The target is a SnoaL-like domain-containing protein from Alphaproteobacteria, possibly a single domain of it: MADIRDITAAYVAAFDARDLDKVSRFFAEDFELTDPKVSALSPKRDVIAYIKELFDANDNLSFVAHRILADSNASVIHFTLTLGETVLDGVDLITWDGEQMTSMHAYLVPRS

The starting binder is a nanobody of 119 residues: QVKLQESGGGLVQPGESLTLSCAVSVRGIPIDSLGWYRQAPGKQREMVASISSGGTTNYLDSVKGRFTVSRDNTKNTVKLQMNSLKPEDTAIYYCNAKLDILLQLLDYWGQGTQVTVSS

Predicted structure:
Amino acid sequence: MADIRDITAAYVAAFDARDLDKVSRFFAEDFELTDPKVSALSPKRDVIAYIKELFDANDNLSFVAHRILADSNASVIHFTLTLGETVLDGVDLITWDGEQMTSMHAYLVPRS
Amino acid sequence: QVKLQESGGGLVQPGESLTLSCAVSVRGIPIDSLGWYRQAPGKQREMVASISSGGTTNYLDSVKGRFTVSRDNTKNTVKLQMNSLKPEDTAIYYCNAKLDILLQLLDYWGQGTQVTVSS
Repeated sequence: MADIRDITAAYVAAFDARDLDKVSRFFAEDFELTDPKVSALSPKRDVIAYIKELFDANDNLSFVAHRILADSNASVIHFTLTLGETVLDGVDLITWDGEQMTSMHAYLVPRS
Repeated sequence: QVKLQESGGGLVQPGESLTLSCAVSVRGIPIDSLGWYRQAPGKQREMVASISSGGTTNYLDSVKGRFTVSRDNTKNTVKLQMNSLKPEDTAIYYCNAKLDILLQLLDYWGQGTQVTVSS
């Protein structure tokens, strides 16, 4: 049985690689994404379209997890996300159903 | 995929009116603002009019009172009503959409539509 911490780390690696196909496989069909600009963006197809535009705009994307915490069916990633010249520090709060994400709430701010 | 398609350009006489329309094809991604830019031969592209998702508008000073921008959030359509057209309004007009993705404001552009006001 896969450890939620390990599954979360695999997601980080897929996102860092800008591997949209692998990233999309982590999402449940009813997956919801909330970040500073979208609230409960759903279903999975619309989230994938959102991430695709992000990847297409950023050849030099870097997603680094400083710490991954896990408890029961939830995980938290403390991260730095680099999008070209923009650097964002943040936290992803993730809820899992088995090996699929059902929700993510991303809290992130520009590094000054 | 984000696509913008302009329509409504053409050749008109001074003082006449034109309406430009732009259909924006996007799903699930919030549009921060829609607008119109123009570029005359030998000049830099300049903002003509913009309208935010909340309805706040901004206009180039030389078109205030003559041009009106509007948007239909249901259809993701932006329009530019151009009244009292002058030869100096001759340019290629470009639809613009600004999308906010993870705190990055990304610009998307249409192909442009020619507006010519005879001298």

Residues are numbered sequentially along each chain, not by an antibody scheme. Every structure and outcome here comes from a prediction model, and no binding has been measured.

The site on the target combines a helical stretch from Arg45 to Ala57, loop residues including Asp35 to Val38, and strand residues such as Leu83, Leu88, Leu108 and Pro110. The nanobody meets it mainly with CDR3. There, Asp100 forms a salt bridge with target Lys37, Ile101, Leu102 and Leu103 lie against largely hydrophobic surface, and Gln104 and Tyr108 make hydrogen bonds. From CDR1, Arg27 pairs with target Asp46, while Ile29 and Pro30 touch target Tyr50 and Val38, respectively.

Each variant is built from the best design so far, the incumbent, and compared with it. All mutations are in the binder.

What does I29V/Q104L do, trimming a CDR1 side chain and making a CDR3 one nonpolar?

Result: Predicted binding is reduced. In the starting design, Ile29 rests on target Tyr50, and Gln104 hydrogen-bonds to target Asn58 while touching Leu83. Leucine cannot make that hydrogen bond, which may be the cost. The model cannot place this variant with confidence, however, and either mutation could be responsible.

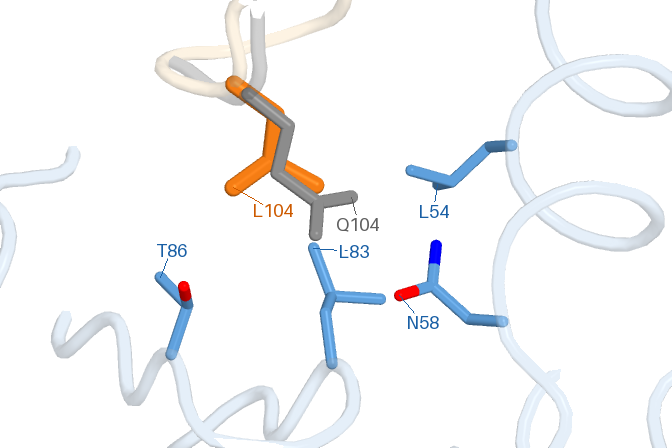
Q104L beside target Leu54, Asn58, Leu83 and Thr86, with the old side chain in gray, the new one in orange and target residues in blue. Here and below, any dashes link polar atoms that lie close in one sampled model; the discussion ignores those that don't recur across predictions.

How does L102A/L103F fare, with one CDR3 leucine shrunk and its neighbor enlarged?

Result: The variant is a poorer predicted binder. Leu102 lies against target Asp35 and Leu54, and its backbone hydrogen-bonds to Tyr50. Leu103 touches target Pro36, Leu88, Leu108 and Pro110. Alanine could leave a gap or phenylalanine could crowd its surroundings, but no reliable pose emerges to tell these apart.

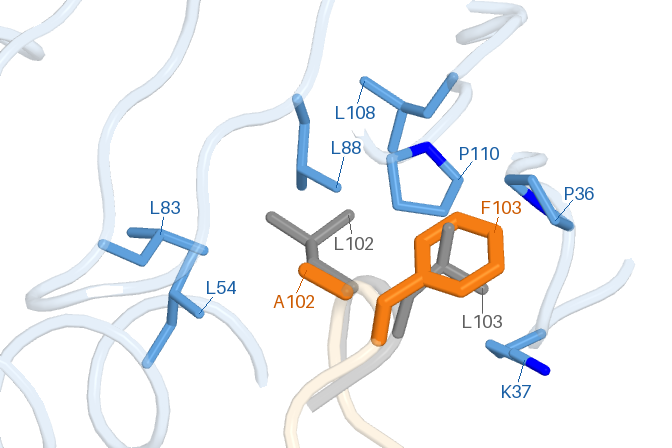
L102A/L103F with target Pro36, Lys37, Leu54, Leu88, Leu108 and Pro110.

What about larger hydrophobic residues in both loops, P30I/L106F?

Result: Computed binding goes down sharply. Pro30 touches target Val38 and Leu106 touches target Ala57, but the placement of their replacements is uncertain. Proline restricts the backbone, so removing it may loosen CDR1, although the added ring at 106 could also be at fault.

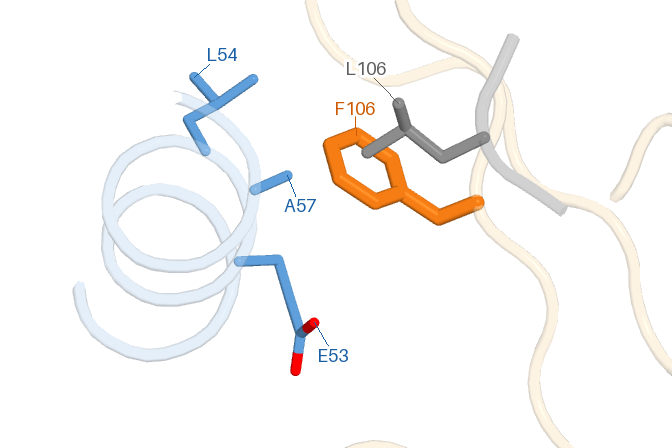
L106F near target Glu53, Leu54 and Ala57.

What happens with I29Y/L103G, which adds a ring to CDR1 and removes a side chain from CDR3?

Result: It is far inferior by the score, and has no dependable pose. Glycine has nothing to offer the target prolines and leucines around position 103, and it makes the loop more flexible. Tyrosine at 29 may also be too large for the spot beside target Tyr50.

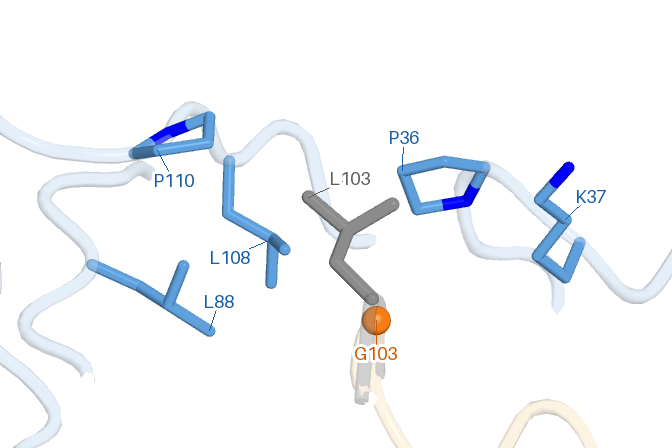
L103G, laid onto the earlier design's pose, with target Pro36, Lys37, Leu88, Leu108 and Pro110.

And with both mutations in CDR1, as I29Y/P30L?

Result: The pair is predicted to impair binding severely. It replaces the residues touching target Tyr50 and Val38, and the model finds no convincing arrangement for the complex. Since the CDR3 sequence is untouched, CDR1 appears to matter in its own right, whether through bulk at 29 or backbone shape at 30.

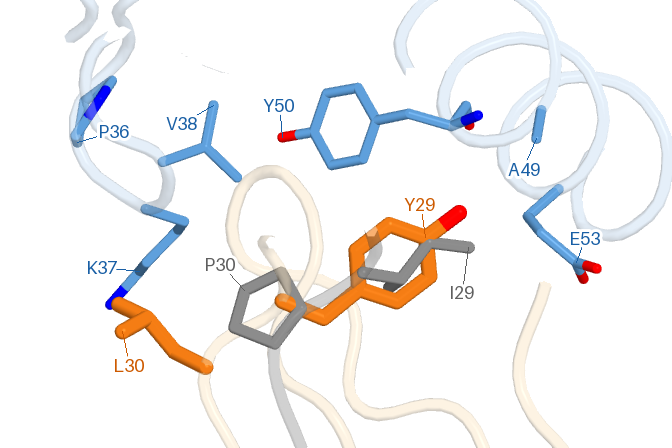
I29Y/P30L facing target Lys37, Val38, Ala49, Tyr50 and Glu53.

What does a single added charge in CDR3, L106R, do?

Result: Computed binding goes down. Arginine touches target Ala57 as leucine did, but gains no polar partner, although target Glu53 and Asp56 are nearby. Binder Leu103 also loses contact with target Leu108. A charged group brought to an interface without a partner may cost more than it returns. The starting design remains the incumbent.

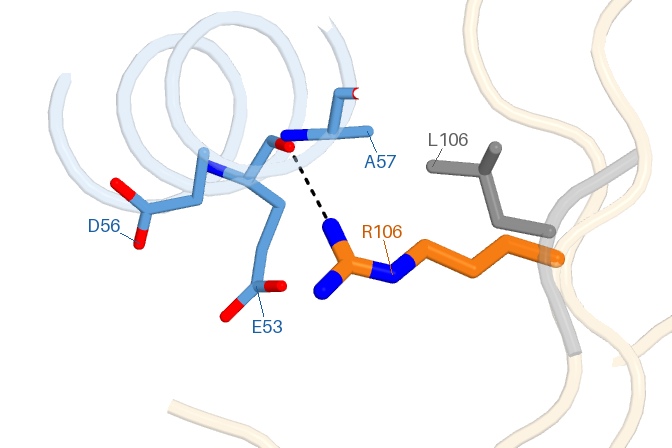
L106R beside target Glu53, Asp56 and Ala57.

What if that arginine comes with an aromatic residue at 103, as L103F/L106R?

Result: Predicted binding is improved, and this variant becomes the incumbent. Phe103 keeps the contacts with target Pro36, Leu88 and Pro110, and exchanges Leu108 for Lys37. Arg106 still touches target Ala57 and now hydrogen-bonds to its backbone, while Ile101 loses contact with target Tyr50.

Only L103F separates this variant from the previous one, so phenylalanine helps when Arg106 is present. A flat ring plausibly suits the proline rings and the aliphatic part of the lysine. This also casts suspicion on the alanine in the earlier L102A/L103F.

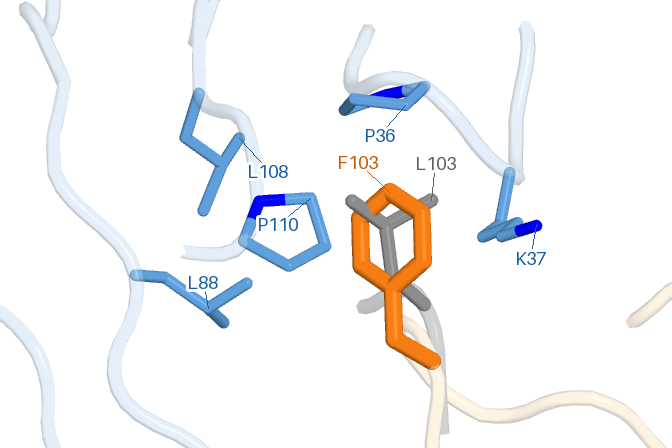
L103F among target Pro36, Lys37, Leu88, Leu108 and Pro110.

How does the new incumbent respond to P30G/Y108I?

Result: This variant is inferior by the score. Pro30, which now rests on target Lys37, becomes a glycine that only grazes it. Binder Tyr108 hydrogen-bonds to target Glu53, whereas isoleucine has no donor in its side chain and hardly reaches the glutamate. New contacts from Ile101 to target Tyr50 and from Arg106 to target Glu53 apparently do not make up the difference.

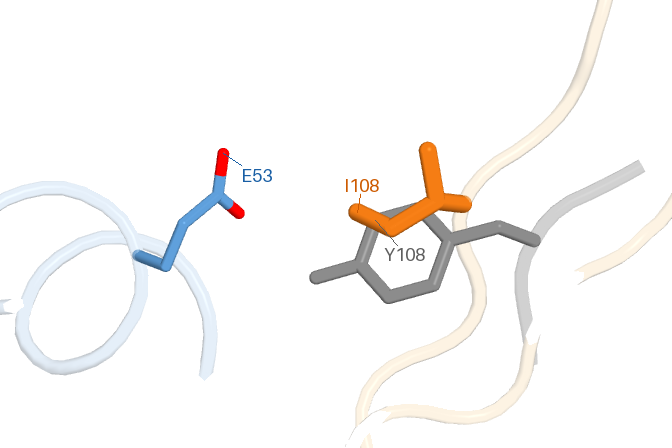
Y108I next to target Glu53.

What follows from replacing two CDR3 aromatics with F103I/Y108G?

Result: Predicted binding is greatly reduced. The variant gives up the ring lying between target Pro36 and Pro110, along with the hydroxyl that bonds to target Glu53. Both are plausible losses, but the pose is too uncertain to show what remains.

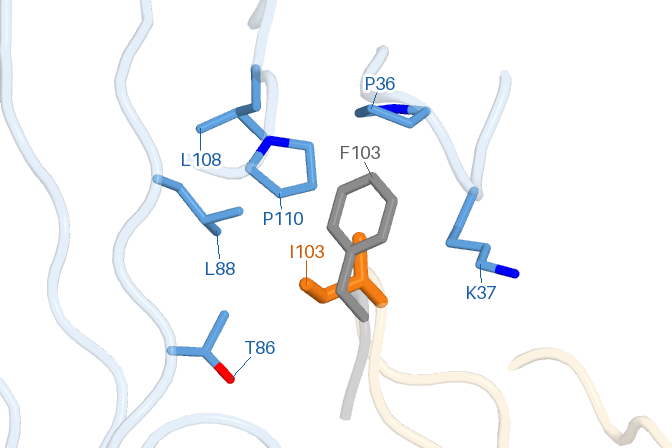
F103I with target Pro36, Lys37, Thr86, Leu88, Leu108 and Pro110.

What is the effect of shortening one CDR3 side chain with I101A?

Result: Computed binding goes up, and I101A is carried forward. In the incumbent, Ile101 touches only target Leu54, yet the smaller alanine touches Tyr50, Glu53 and Leu54. The backbone of Leu102 regains its hydrogen bond to target Tyr50, and Pro30 takes over from Ile29 in contacting that tyrosine.

As a lone mutation, this one earns the credit. The likely explanation is that the branched isoleucine holds the loop away from the target helix, while a methyl group lets it settle closer.

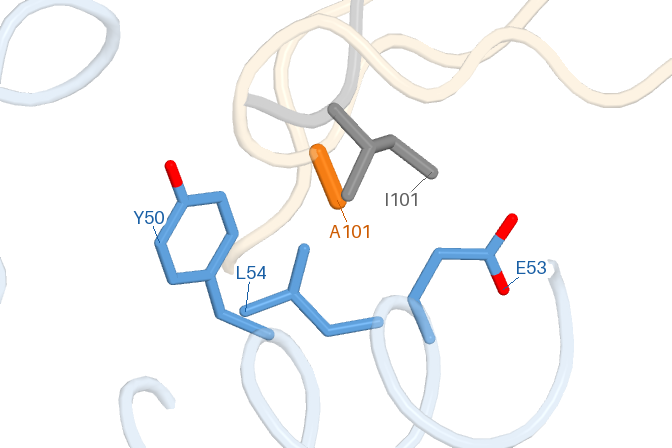
I101A against target Tyr50, Glu53 and Leu54.

What does L102R/F103L do, placing a positive charge near target Asp35 and returning 103 to leucine?

Result: It is a much poorer predicted binder. Arg102 does form a salt bridge with target Asp35, keeps the backbone bond to Tyr50, and lies against Tyr50, Leu54 and Leu108. Leu103 touches everything the phenylalanine did, plus target Leu108. Elsewhere, some contacts appear and others vanish, including those from Pro30 to target Tyr50 and from Ala101 to target Glu53.

The contacts alone do not explain so large a drop. Burying a charge among leucines may cost more than the salt bridge repays, and losing the ring at 103 may add to that.

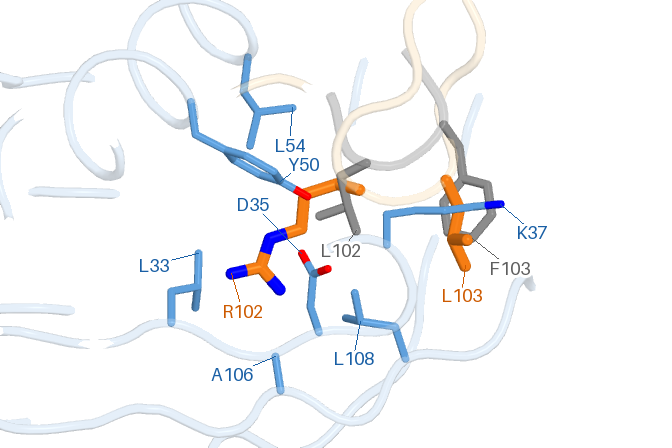
L102R/F103L with target Leu33, Asp35, Lys37, Tyr50, Leu54 and Leu108.

What if the ring and the leucine trade places, as L102F/F103L?

Result: Computed binding falls steeply. Phe102 touches target Tyr50 and Leu54 and keeps its backbone bond, but loses Asp35 and Leu108. Leu103 picks up target Leu108 and loses Pro110. Ala101 also comes away from target Glu53 and Leu54, as though the larger neighbor were lifting the loop off the helix. This variant shares F103L with the previous one, so neither drop can be assigned to position 102 alone.

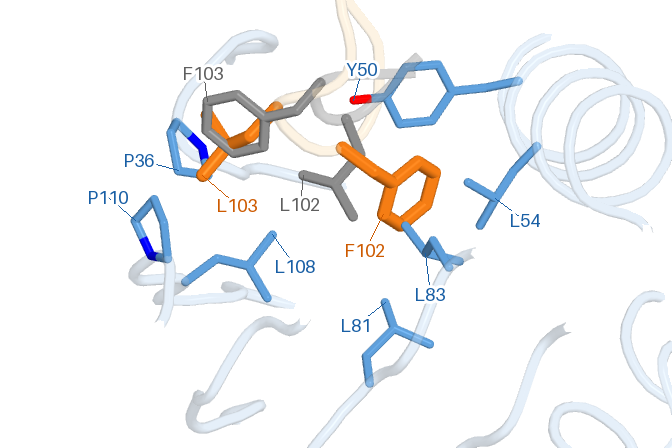
L102F/F103L with target Pro36, Tyr50, Leu54, Leu83, Leu108 and Pro110.

How does I29L/D100I fare, reshaping one side chain and removing the charge from another?

Result: The variant is far inferior by the score, and the model cannot settle on a pose. Ile29 sits against target Ala49 and Glu53 in the incumbent, and leucine would present a different shape there. Isoleucine at 100 cannot keep the salt bridge to target Lys37. That is the bigger chemical change, though its effect is not isolated.

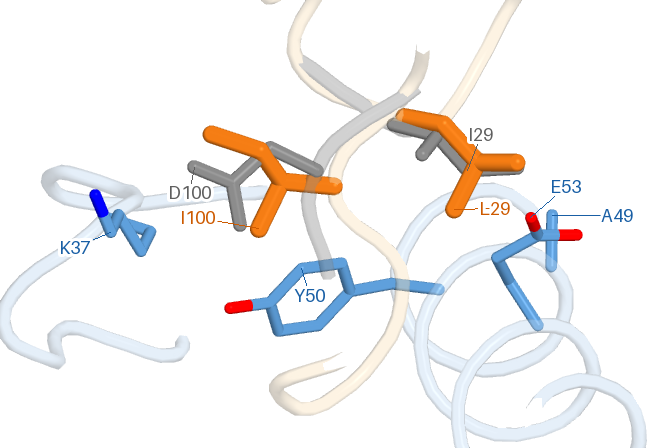
I29L/D100I, laid onto the earlier design's pose, with target Lys37, Ala49, Tyr50 and Glu53.

What happens when Asp100 stays and the pair is I29L/L99F?

Result: Predicted binding is again greatly reduced, with no trustworthy pose. Leu99 only brushes target Glu53, which Ile29 also touches, so a ring at 99 could crowd that area. Leucine at 29 is common to this variant and the previous one, which makes it a suspect without proving the case.

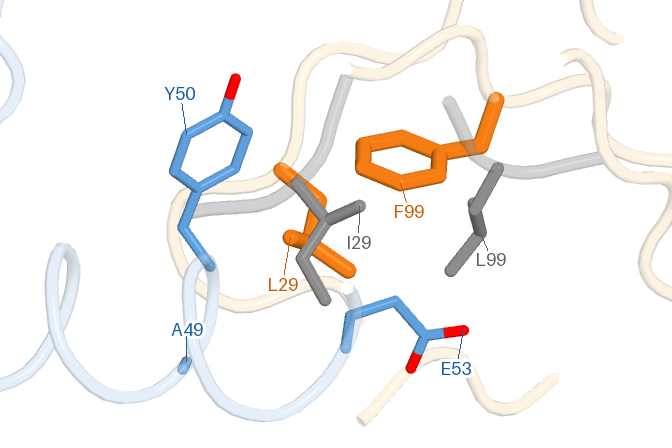
I29L/L99F near target Ala49, Tyr50 and Glu53.

What about a lysine and a valine in CDR1, I29K/P30V?

Result: These mutations are predicted to impair binding heavily. A lysine at 29 could in principle pair with target Glu53, but there is no credible pose to support that. Valine also removes the proline that now touches target Lys37, Val38 and Tyr50, and with it a restraint on the loop.

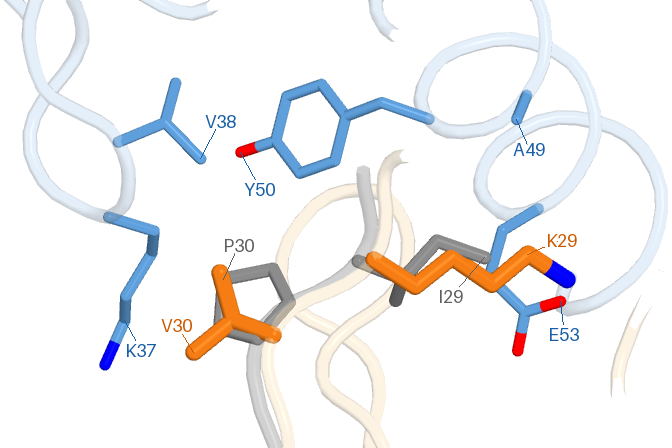
I29K/P30V, laid onto the earlier design's pose, with target Lys37, Val38, Ala49, Tyr50 and Glu53.

What does L99F/Y108R do, changing two residues that face target Glu53?

Result: Computed binding goes down by a wide margin. Phe99 makes fuller contact with target Glu53, and Arg108 replaces the tyrosine's hydrogen bond and packing with a salt bridge. However, Asp100 loses both its salt bridge and its packing with target Lys37. CDR1 shifts too, with Pro30 leaving target Tyr50 and bonding to Lys37 through backbone. The local gains seem to come at the expense of the wider fit.

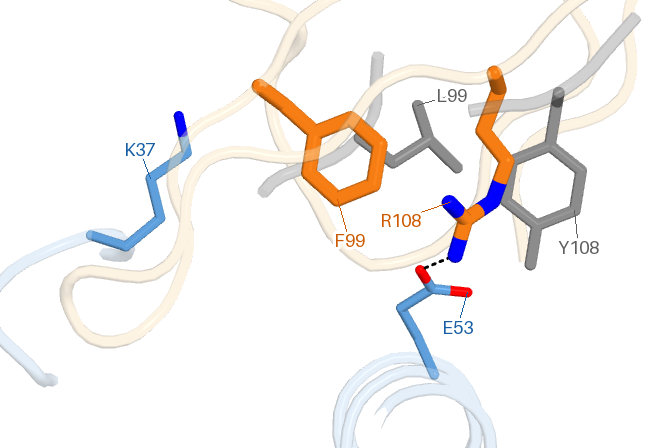
L99F/Y108R with target Lys37 and Glu53.

How does I29V/F103Y fare, with a carbon removed in CDR1 and a hydroxyl added in CDR3?

Result: It is superior by the score and takes over as the incumbent. Val29 touches target Tyr50 and Glu53, where isoleucine touched Ala49 and Glu53. Tyr103 keeps the same partners as phenylalanine: target Pro36, Lys37, Leu88 and Pro110.

Valine preserves isoleucine's branching with less bulk, and tyrosine preserves the ring, but the gain cannot be divided between them. I29V also appeared in the first variant, which suggests that the trouble there lay with Q104L or with the different background.

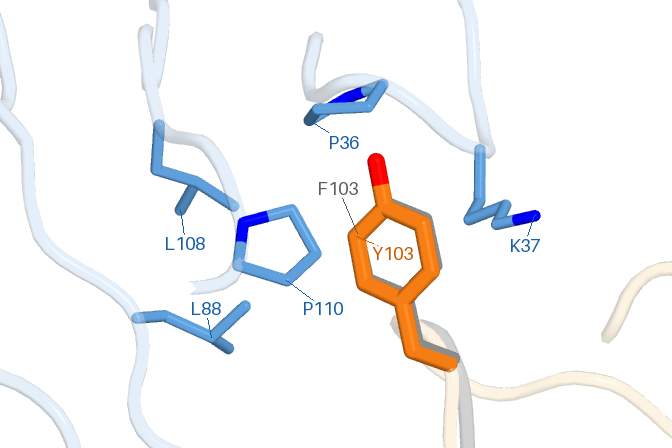
F103Y among target Pro36, Lys37, Leu88, Leu108 and Pro110.

What comes of D100Y/Y108R, which removes a negative charge and adds a positive one?

Result: The variant is a far poorer predicted binder. Tyr100 still lies against target Lys37 but cannot form the salt bridge, while Arg108 forms one with target Glu53. Tyr103 gains a hydrogen bond to the backbone of target Leu108. Against that, Ala101 loses target Glu53, Leu102 loses its backbone bond to target Tyr50, and Gln104 loses a hydrogen bond to target Thr86. Both variants with Arg108 lack the bridge to Lys37, and the new bridge does not appear to substitute for it.

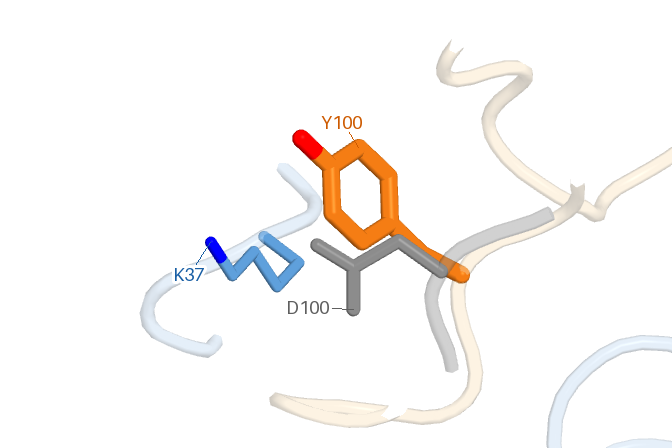
D100Y beside target Lys37.

What is the effect of P30I/Y103M, which puts an open chain in place of a ring in each loop?

Result: Predicted binding is sharply reduced, and the pose is unresolved. Pro30 and Tyr103 both touch target Lys37, and between them also cover Pro36, Val38, Tyr50, Leu88 and Pro110. Isoleucine and methionine are hydrophobic but more flexible, so they may not hold the same fit.

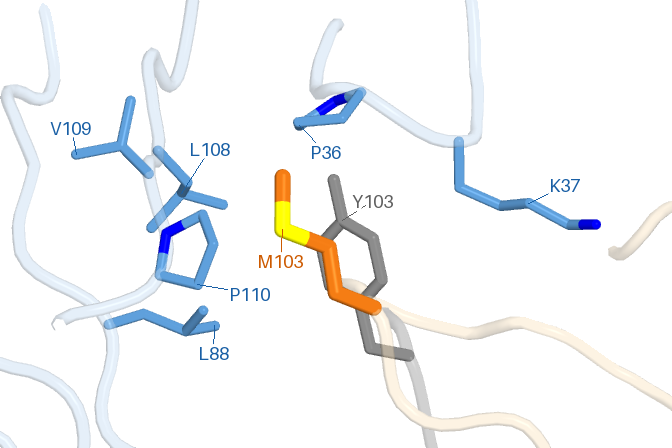
Y103M with target Pro36, Lys37, Leu88, Leu108, Val109 and Pro110.

The best design overall is the incumbent from the I29V/F103Y step, which differs from the start by I29V/I101A/L103Y/L106R. It is far superior to the start by the score, and its interface is predicted with confidence.

Its sequence is: QVKLQESGGGLVQPGESLTLSCAVSVRGVPIDSLGWYRQAPGKQREMVASISSGGTTNYLDSVKGRFTVSRDNTKNTVKLQMNSLKPEDTAIYYCNAKLDALYQLRDYWGQGTQVTVSS

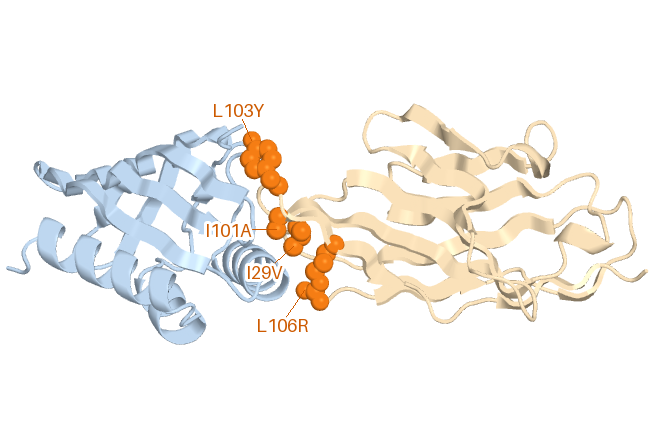
The whole final complex, with the target in pale blue, the binder in pale orange and the side chains that differ from the start as orange spheres.

For this target, the predictions favor a CDR3 that sits close to the helix, with each side chain sized to its place. The clearest preferences are a small alanine at binder position 101, against target Tyr50, Glu53 and Leu54, and an aromatic ring at 103, against target Pro36, Lys37, Leu88 and Pro110. Between them, Leu102 lies among target Leu54, Leu88 and Leu108 and bonds to Tyr50 through its backbone. In CDR1, they favor a compact branched residue at 29 and proline at 30.

Polar residues surround this core. Binder Asp100 pairs with target Lys37, Gln104 bonds to target Asn58 and Thr86, and Tyr108 bonds to target Glu53. Arg106 ends up bridging to target Glu53 and bonding to the backbone of Asp56, although on its own it reduces predicted binding. Arg27, never varied, pairs with target Asp46 despite the like charge of Arg45 nearby.

The predictions disfavor variants that replace Pro30, Asp100, Leu102, Gln104 or Tyr108, put leucine or longer side chains at 29, add a ring at 99, or give up the ring at 103. These warnings come from paired mutations, so they are less certain for any one position. Here an extra salt bridge or added hydrophobic bulk is no guarantee of better computed binding, especially when existing contacts are lost along the way.